# Mutational analysis of a nanobody against a Streptomyces homeobox domain-containing protein

The surface covered by the starting nanobody comprised a hydrophobic patch between helices, an adjoining loop with exposed backbone, and a polar stretch bearing arginine and histidines. It belonged to a homeobox domain-containing protein from Streptomyces, possibly represented here by a single domain. All structures and outcomes below were computed, and none was checked by experiment.

Target sequence: MRCDLCGTFSTPGSQIHALVADSSAVYGQDPLLDGRRILTACSPQHLAELQHHYRQRPFVDVELWAGKVALALQRHPGGLSTRQLAQKTGLTVSQVEHAVIWRHENHPAPPPIEPAD

Starting nanobody: DVQLVESGGGLVQPGGSLRLSCAYSGSTFPYYDIDWYRQAPGKERELVAGIDTPSIGGADSTNYADSVKGRFTISRDSAKNTVYLQMNSLKPEDTAVYYCNAFVVRGDYLALYWGQGTQVTVSS

The predicted pose of the binder on its target:
């Protein structure tokens, strides 16, 4: 497991973790973690630096919605209607529409891309 | 279905220039946003540049990663359904596979498409 700050490998028993809010974080495998980032660090000092970094970022609800929409679209290359997106993401149609506008204006970081099998 | 085709990659010396193209087909609506991403060996894919279609009455807007500002320019030719990435003052660290990504609005339908990528290699 690599430290999120320095990239150093450490044994699983020596790693420490924290959960921080992060509106850019979306997960395909565990949507209950959406809007949260699990930090992994090799030391308390590195964990504190990571926590400080993420705490400086504002939480933006529409950023989270845009991430959920983007992930759903990546999984359905033929495209989806706004109604289908609402159903798949658990968002309202209005939230999907706001997410689309926000994406147009902000060019968010891409969702995580799974390695090819 | 919509297809994205990147082209224009190649081998170039440091300080050189290339122009990448992202052409799309299969859509009748010219309203789209294109983002360029790149992925170097052993690294995660990162945003390079993006150009969005104005919603209503607005102008195109562009966004660039800090590492390419002042060297790369994104532009759109809507008549040709093509977005260009002009890359000047290329550096070895620009070596990567470049992918275009399109966000397309067709009535009530939304789609996100990826191209297959084009290789850019900057080396002596």
């Amino acid at each position: 497991m690599r430290c999120d700050l320095c990239g150093t490998f450490s044994t699983p028993g020596s790693q420490i973790h924290a959960l921080v809010a992060d509106s850019s974080a979306v997960y395909g495998q565990d949507p209950l973690l959406d809007g949260r980032r699990i930090l992994t660090a090799c030391s308390p000092q590195h964990l504190a630096e990571l926590q400080h970094h993420y705490r400086q970022r504002p939480f933006v609800d529409v950023e989270l919605w845009a991430g959920k929409v983007a992930l759903a679209l990546q999984r359905h290359p033929g495209g989806l209607s706004t109604r289908q997106l609402a159903q798949k993401t658990g968002l309202t149609v209005s939230q999907v529409e706001h997410a689309v506008i926000w994406r147009h204006e902000n060019h968010p970081a891409p969702p995580p891309i799974e390695p090819a099998d | 279905d919509v297809q994205l085709v990147e082209s224009g990659g190649g081998l170039v010396q440091p300080g050189g220039s290339l122009r990448l193209s992202c052409a799309y087909s299969g859509s009748t609506f010219p309203y789209y946003d294109i983002d360029w991403y790149r992925q170097a060996p052993g690294k995660e894919r990162e945003l390079v540049a993006g150009i969005d279609t104005p919603s209503i009455g607005g102008a195109d807007s562009t966004n660039y990663a800090d590492s390419v500002k002042g060297r790369f320019t994104i532009s759109r030719d809507s008549a040709k359904n093509t977005v260009y990435l002009q890359m000047n003052s290329l550096k070895p660290e620009d070596t990567a596979v470049y992918y275009c990504n399109a966000f397309v609005v067709r009535g009530d339908y939304l789609a996100l498409y990826w191209g297959q990528g084009t290789q850019v290699t900057v080396s002596s």

Numbering is sequential along each chain, without an antibody scheme, and all mutations were in the binder. Its third complementarity-determining region (CDR3) placed F103, L110 and L112 on the patch formed by target A70, L73, L85 and V100, while its backbone paired with target L80 and T82. In CDR1, binder D33 hydrogen-bonded to target H104, and D35 formed a salt bridge with target R103. Each mutant was built from, and compared with, the best design so far, called the current lead.

## 1. V105T and L110Y

With V105T and L110Y in CDR3, the modelled interaction became stronger, and this mutant became the current lead. Binder Y110 retained the leucine's contacts with target L73, L85 and V100 and its backbone bond to target L80, so the patch accommodated an aromatic ring. Neighbouring Y109 gained a hydrogen bond to the target G78 backbone but left target S81, and binder Y31 left target H104. Position 105 had no stable contact either way, making Y110 the likelier contributor, though neither mutation was isolated.

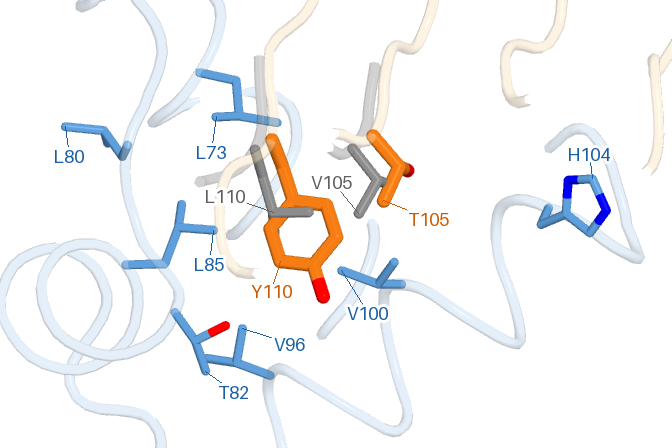
L110Y and V105T near target L73, L85, V100 and H104, with old side chains in gray, new ones in orange and target residues in blue. These views use one predicted model apiece and draw its polar contacts as dashes; the text counts only contacts that most of the models share.

## 2. D108L and Y109H

The CDR3 pair D108L and Y109H ranked far worse, and no reliable pose emerged. In the current lead, binder D108 bonded to target T82 through both backbone and side chain, while Y109 lay along target G78, G79 and L80, hydrogen-bonding to the glycine backbones. Leucine has no polar side-chain atoms and histidine has less reach than tyrosine, so either may have loosened this edge.

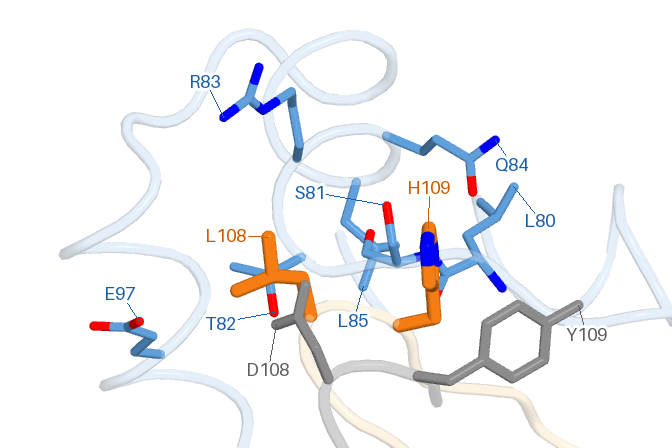
D108L and Y109H laid onto the earlier design's pose, near target L80, S81 and T82.

## 3. D108G and Y109D

Combining D108G with Y109D gave a much poorer predicted binder, again without a dependable pose. Glycine could in principle preserve the backbone pairing with target T82, but its flexibility may have disfavored that conformation. Aspartate, meanwhile, put a short, charged group where a ring had covered the target loop.

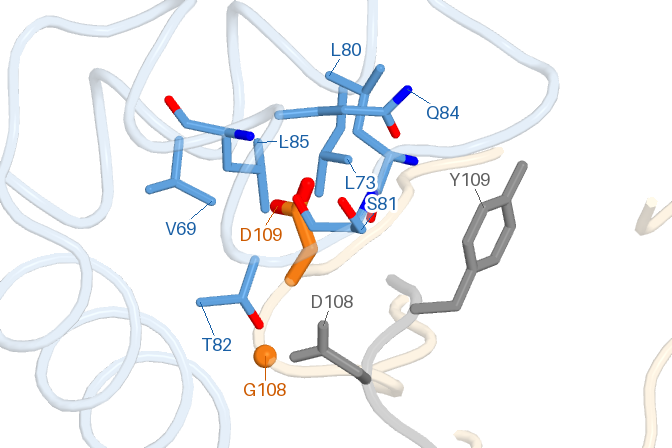
D108G and Y109D laid onto the earlier design's pose, near target L80, S81 and T82.

## 4. Y109N and Y110F

The modelled interaction was far weaker with Y109N and Y110F, and the binder's placement was uncertain. Phenylalanine preserved the ring that had contacted target L73, L85 and V100, whereas asparagine gave up the aromatic surface lying on target G78 to L80. The latter was the greater chemical change, but a cost from losing the Y110 hydroxyl could not be excluded.

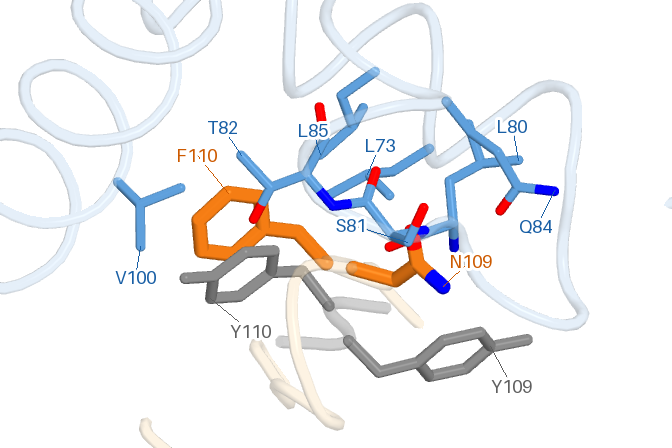
Y109N and Y110F laid onto the earlier design's pose, near target L73, L80, L85 and V100.

## 5. D52N and F103R

D52N in CDR2, together with F103R in CDR3, ranked far worse and yielded no trustworthy complex. Binder D52 had contacted target H104 and H107, and F103 had rested against target L73, V100 and R103. Placing a positive charge beside hydrophobic residues and another arginine was plausibly more disruptive than turning an acid into its amide.

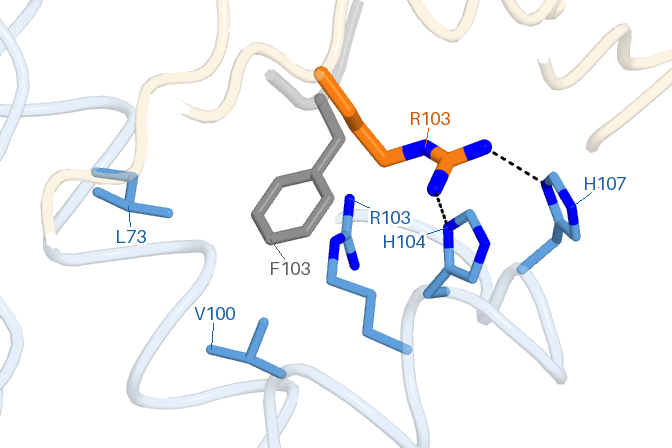
F103R near target L73, V100 and R103.

## 6. D33T and Y109T

A much poorer predicted binder resulted from D33T in CDR1 and Y109T in CDR3. Binder D33 had hydrogen-bonded to target H104, and Y109 to the loop at target G78 and G79, so separate parts of the interface were altered at once. Without a credible pose, the contacts could not explain the loss or assign it to either threonine.

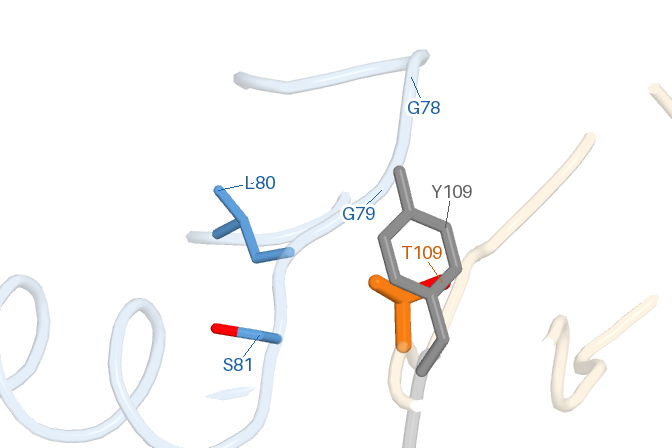
Y109T near target G78, G79, L80 and S81.

## 7. D33Q and Y109Q

Glutamine at the same positions, D33Q and Y109Q, also ranked worse, although less severely. Glutamine can hydrogen-bond, but it lacks both the charge D33 had presented to target H104 and the flat ring Y109 had laid on the target loop. The pose was too uncertain to show which mattered.

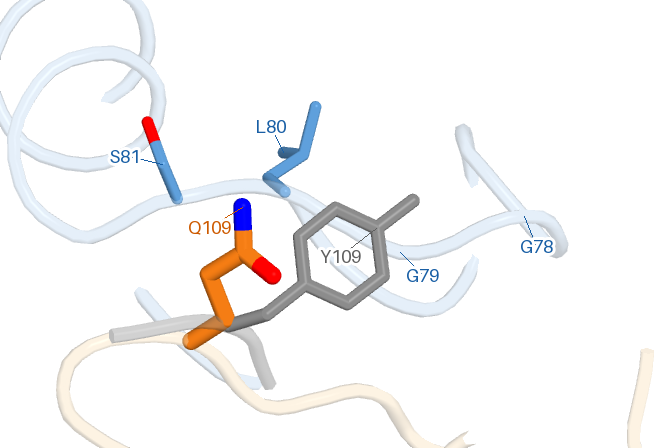
Y109Q laid onto the earlier design's pose, near target G78, G79, L80 and S81.

## 8. D35Y, F103Y and Y113F

The aromatic substitutions D35Y in CDR1 and F103Y and Y113F in CDR3 weakened the modelled interaction. Binder Y35 touched target H107 but lost the aspartate's hydrogen bond to it and the salt bridge with target R103. Y103 no longer reached target V100, perhaps because its hydroxyl suited that nonpolar surface poorly. F113 remained against target P77 but, lacking a hydroxyl, gave up the bond to its backbone. Binder D33 also lost packing against target H104, so several losses could have contributed.

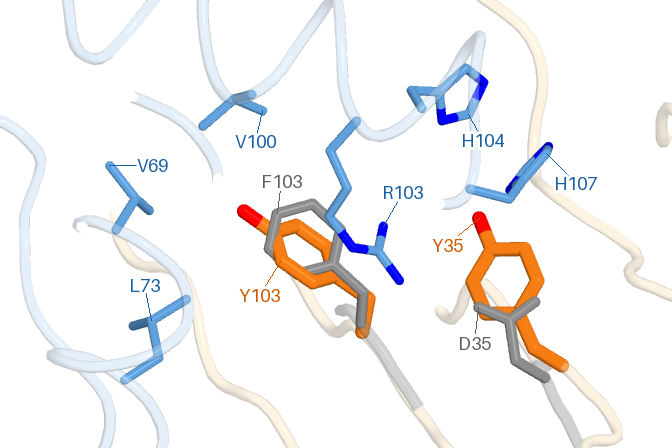
F103Y and D35Y near target L73, V100, R103 and H107.

## 9. P54R and L112I

P54R in CDR2 and L112I in CDR3 produced a better predicted binder, which became the current lead. Binder P54 had made no lasting contact, whereas the longer R54 lay against target H104 and hydrogen-bonded to it. I112 met target A70, L73 and Q74 just as leucine had, suggesting that the gain came from the arginine. Elsewhere, binder Y109 regained target S81, while framework R45 left target P110 and I113.

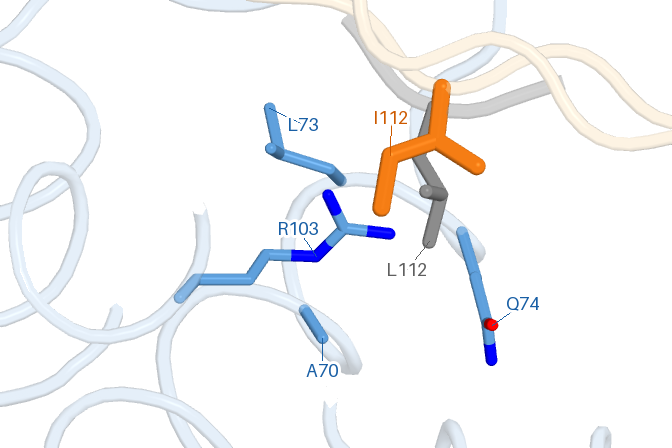
L112I near target A70, L73 and Q74.

## 10. Y31R and I112L

Y31R in CDR1, accompanied by the reversion I112L, strengthened the modelled interaction further, and both were carried forward. Binder R31 contacted target H104, which the tyrosine no longer did, although R54 lost its hydrogen bond to that histidine. Position 112 again kept target A70, L73 and Q74. The long, flexible arginine may therefore have supplied the benefit, but it was not tested alone.

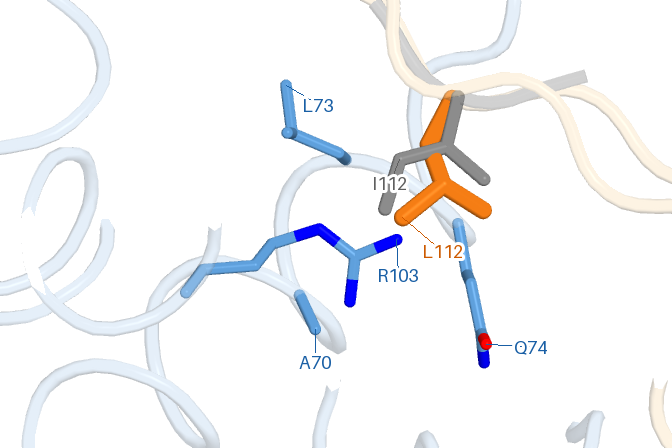
I112L near target A70, L73 and Q74.

## 11. T105R and Y110E

The mutant carrying T105R and Y110E in CDR3 ranked far worse, with no settled pose. Binder T105 had only grazed target H104, whereas Y110 had occupied the patch of target L73, L85 and V100. Burying a carboxylate there would cost hydration without providing a countercharge, making glutamate the more probable cause.

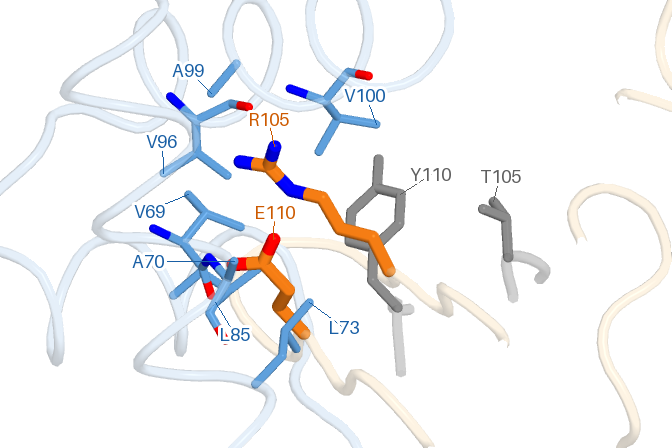
Y110E and T105R laid onto the earlier design's pose, near target L73, L85 and V100.

## 12. Y109T and A111G

Y109T with A111G in CDR3 left the ranking essentially unchanged, and the current lead was retained. Binder T109 kept contact with target G79 but lost target L80 and the hydrogen bond to target G78. Position 111 only brushed target L73 and G79 before and after, while binder D1 newly met target P77. The tyrosine was thus dispensable in this background, cautioning against blaming the earlier losses on position 109 alone.

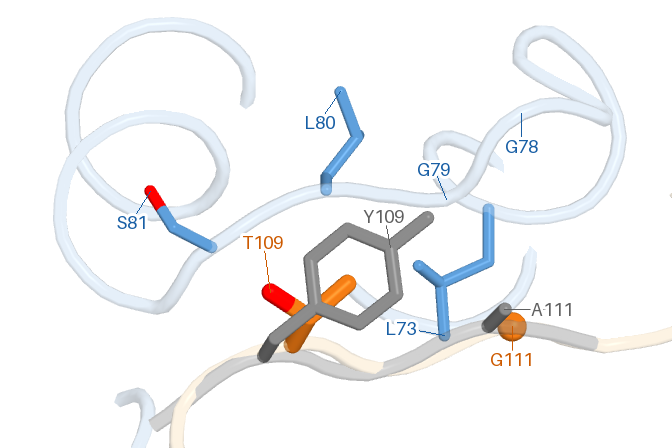
Y109T and A111G near target L73, G78, G79 and L80.

## 13. Y110V, A111Y and L112I

Three adjacent CDR3 mutations, Y110V, A111Y and L112I, gave a poorer predicted binder. Binder V110 kept the tyrosine's partners and Y111 gained target G78 and G79, but I112 lost target A70. In the framework, Y37 left target P108 and A109, and E44 lost its salt bridge with target R37. Binder D33 and D35 gained salt bridges with target R103, which did not compensate. The smaller valine may have filled the patch less well, or the added ring may have shifted the binder.

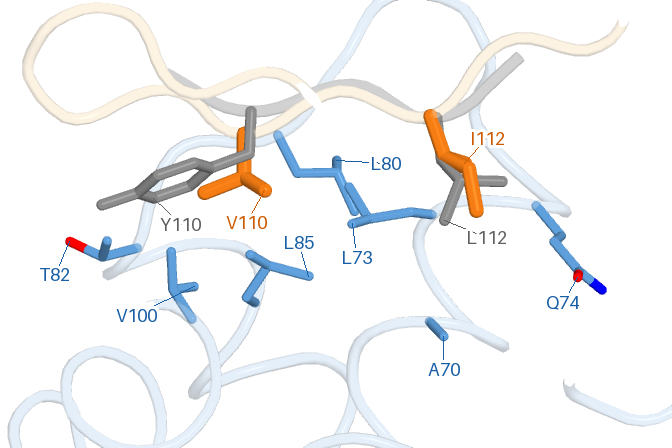
Y110V and L112I near target A70, L73, L85 and V100.

## 14. D35G and Y110D

With D35G in CDR1 and Y110D in CDR3, the modelled interaction became far weaker, and no pose could be trusted. Glycine removed the side chain that had hydrogen-bonded to target H107. Aspartate, like glutamate before it, substituted a charge for the ring facing target L73, L85 and V100. Either change could have been costly.

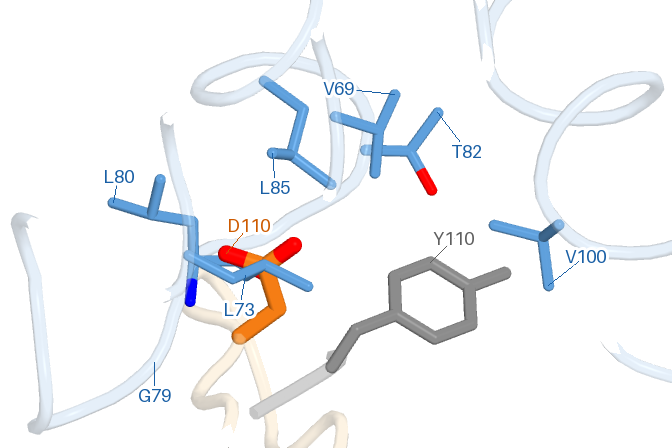
Y110D laid onto the earlier design's pose, near target L73, L85 and V100.

## 15. Y32R, D33T and D108N

Y32R and D33T in CDR1, with D108N in CDR3, ranked better and gave a new current lead. Binder T33 kept a hydrogen bond to the target H104 side chain, and additionally packed against that residue and bonded to its backbone. N108 preserved the aspartate's backbone bonds to target T82, and position 32 had no stable contact either way. Binder T105 now hydrogen-bonded to target H104, and Y110 to target T82. A closer fit around the histidine may explain the gain, although the earlier loss with D33T and Y109T suggested that context mattered.

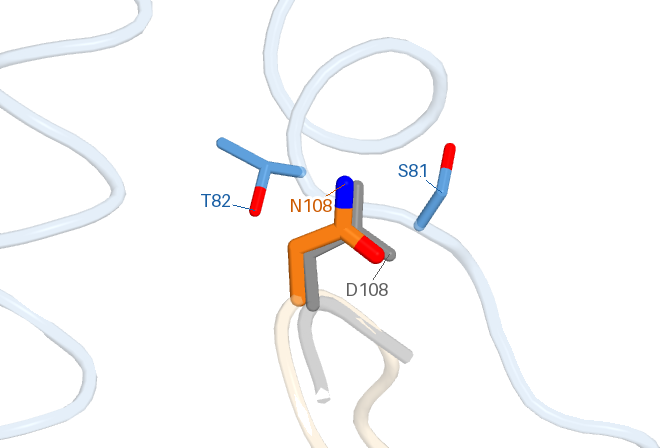
D108N near target S81 and T82.

## 16. D52T, G57S and Y109T

D52T and G57S in CDR2, combined with Y109T in CDR3, ranked worse. Binder T52 formed a hydrogen bond to the target H104 backbone, where aspartate had made only glancing contact, and position 57 remained without a stable partner. T109, however, lost the tyrosine's hold on target G78 and G79 and merely skimmed target L80 and S81. This detachment from the loop may have outweighed the new bond, since the threonine had stayed on target G79 when it was tolerated.

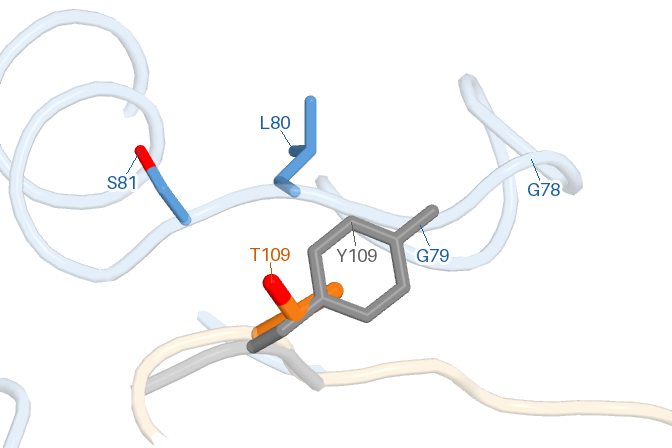
Y109T near target G78, G79, L80 and S81.

## The resulting design and the target's preferences

Mutant 15 was the best design overall. It carried Y31R, Y32R, D33T, P54R, V105T, D108N and L110Y, ranked far better than the starting nanobody, and had a confidently predicted interface.

Final sequence: DVQLVESGGGLVQPGGSLRLSCAYSGSTFPRRTIDWYRQAPGKERELVAGIDTRSIGGADSTNYADSVKGRFTISRDSAKNTVYLQMNSLKPEDTAVYYCNAFVTRGNYYALYWGQGTQVTVSS

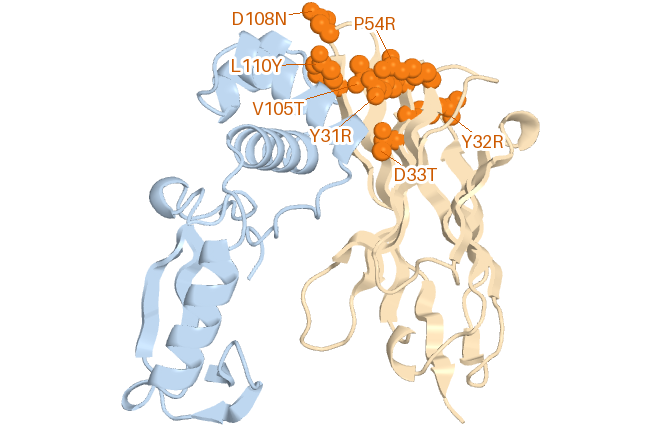
The final complex, with the target in pale blue, the binder in pale orange and side chains differing from the start as orange spheres.

The predictions favored hydrophobic side chains over target A70, L73, L85 and V100: phenylalanine at binder position 103, tyrosine at 110, and leucine or isoleucine at 112. Along the target loop, they favored backbone pairing from positions 108 and 110 to target T82 and L80, with asparagine or aspartate at 108. Tyrosines at 109 and 113 supplied hydrogen bonds to the backbone of target G78 and P77.

Around target H104, the preferred design presented R31 and the small hydroxyl-bearing T33 and T105, while binder D35 and N101 bonded to target H107 and R103, respectively. The framework extended the interface, with Y37 on target P108 to P110, W114 on target Q74, and E44 paired with target R37.

The predictions argued against charge at binder positions 103 and 110, leucine or glycine at 108, and replacement of D35. No mutant lacking Y109 improved on the current lead, although one matched it. Because every mutant combined several mutations, these preferences remained inferences about the individual positions.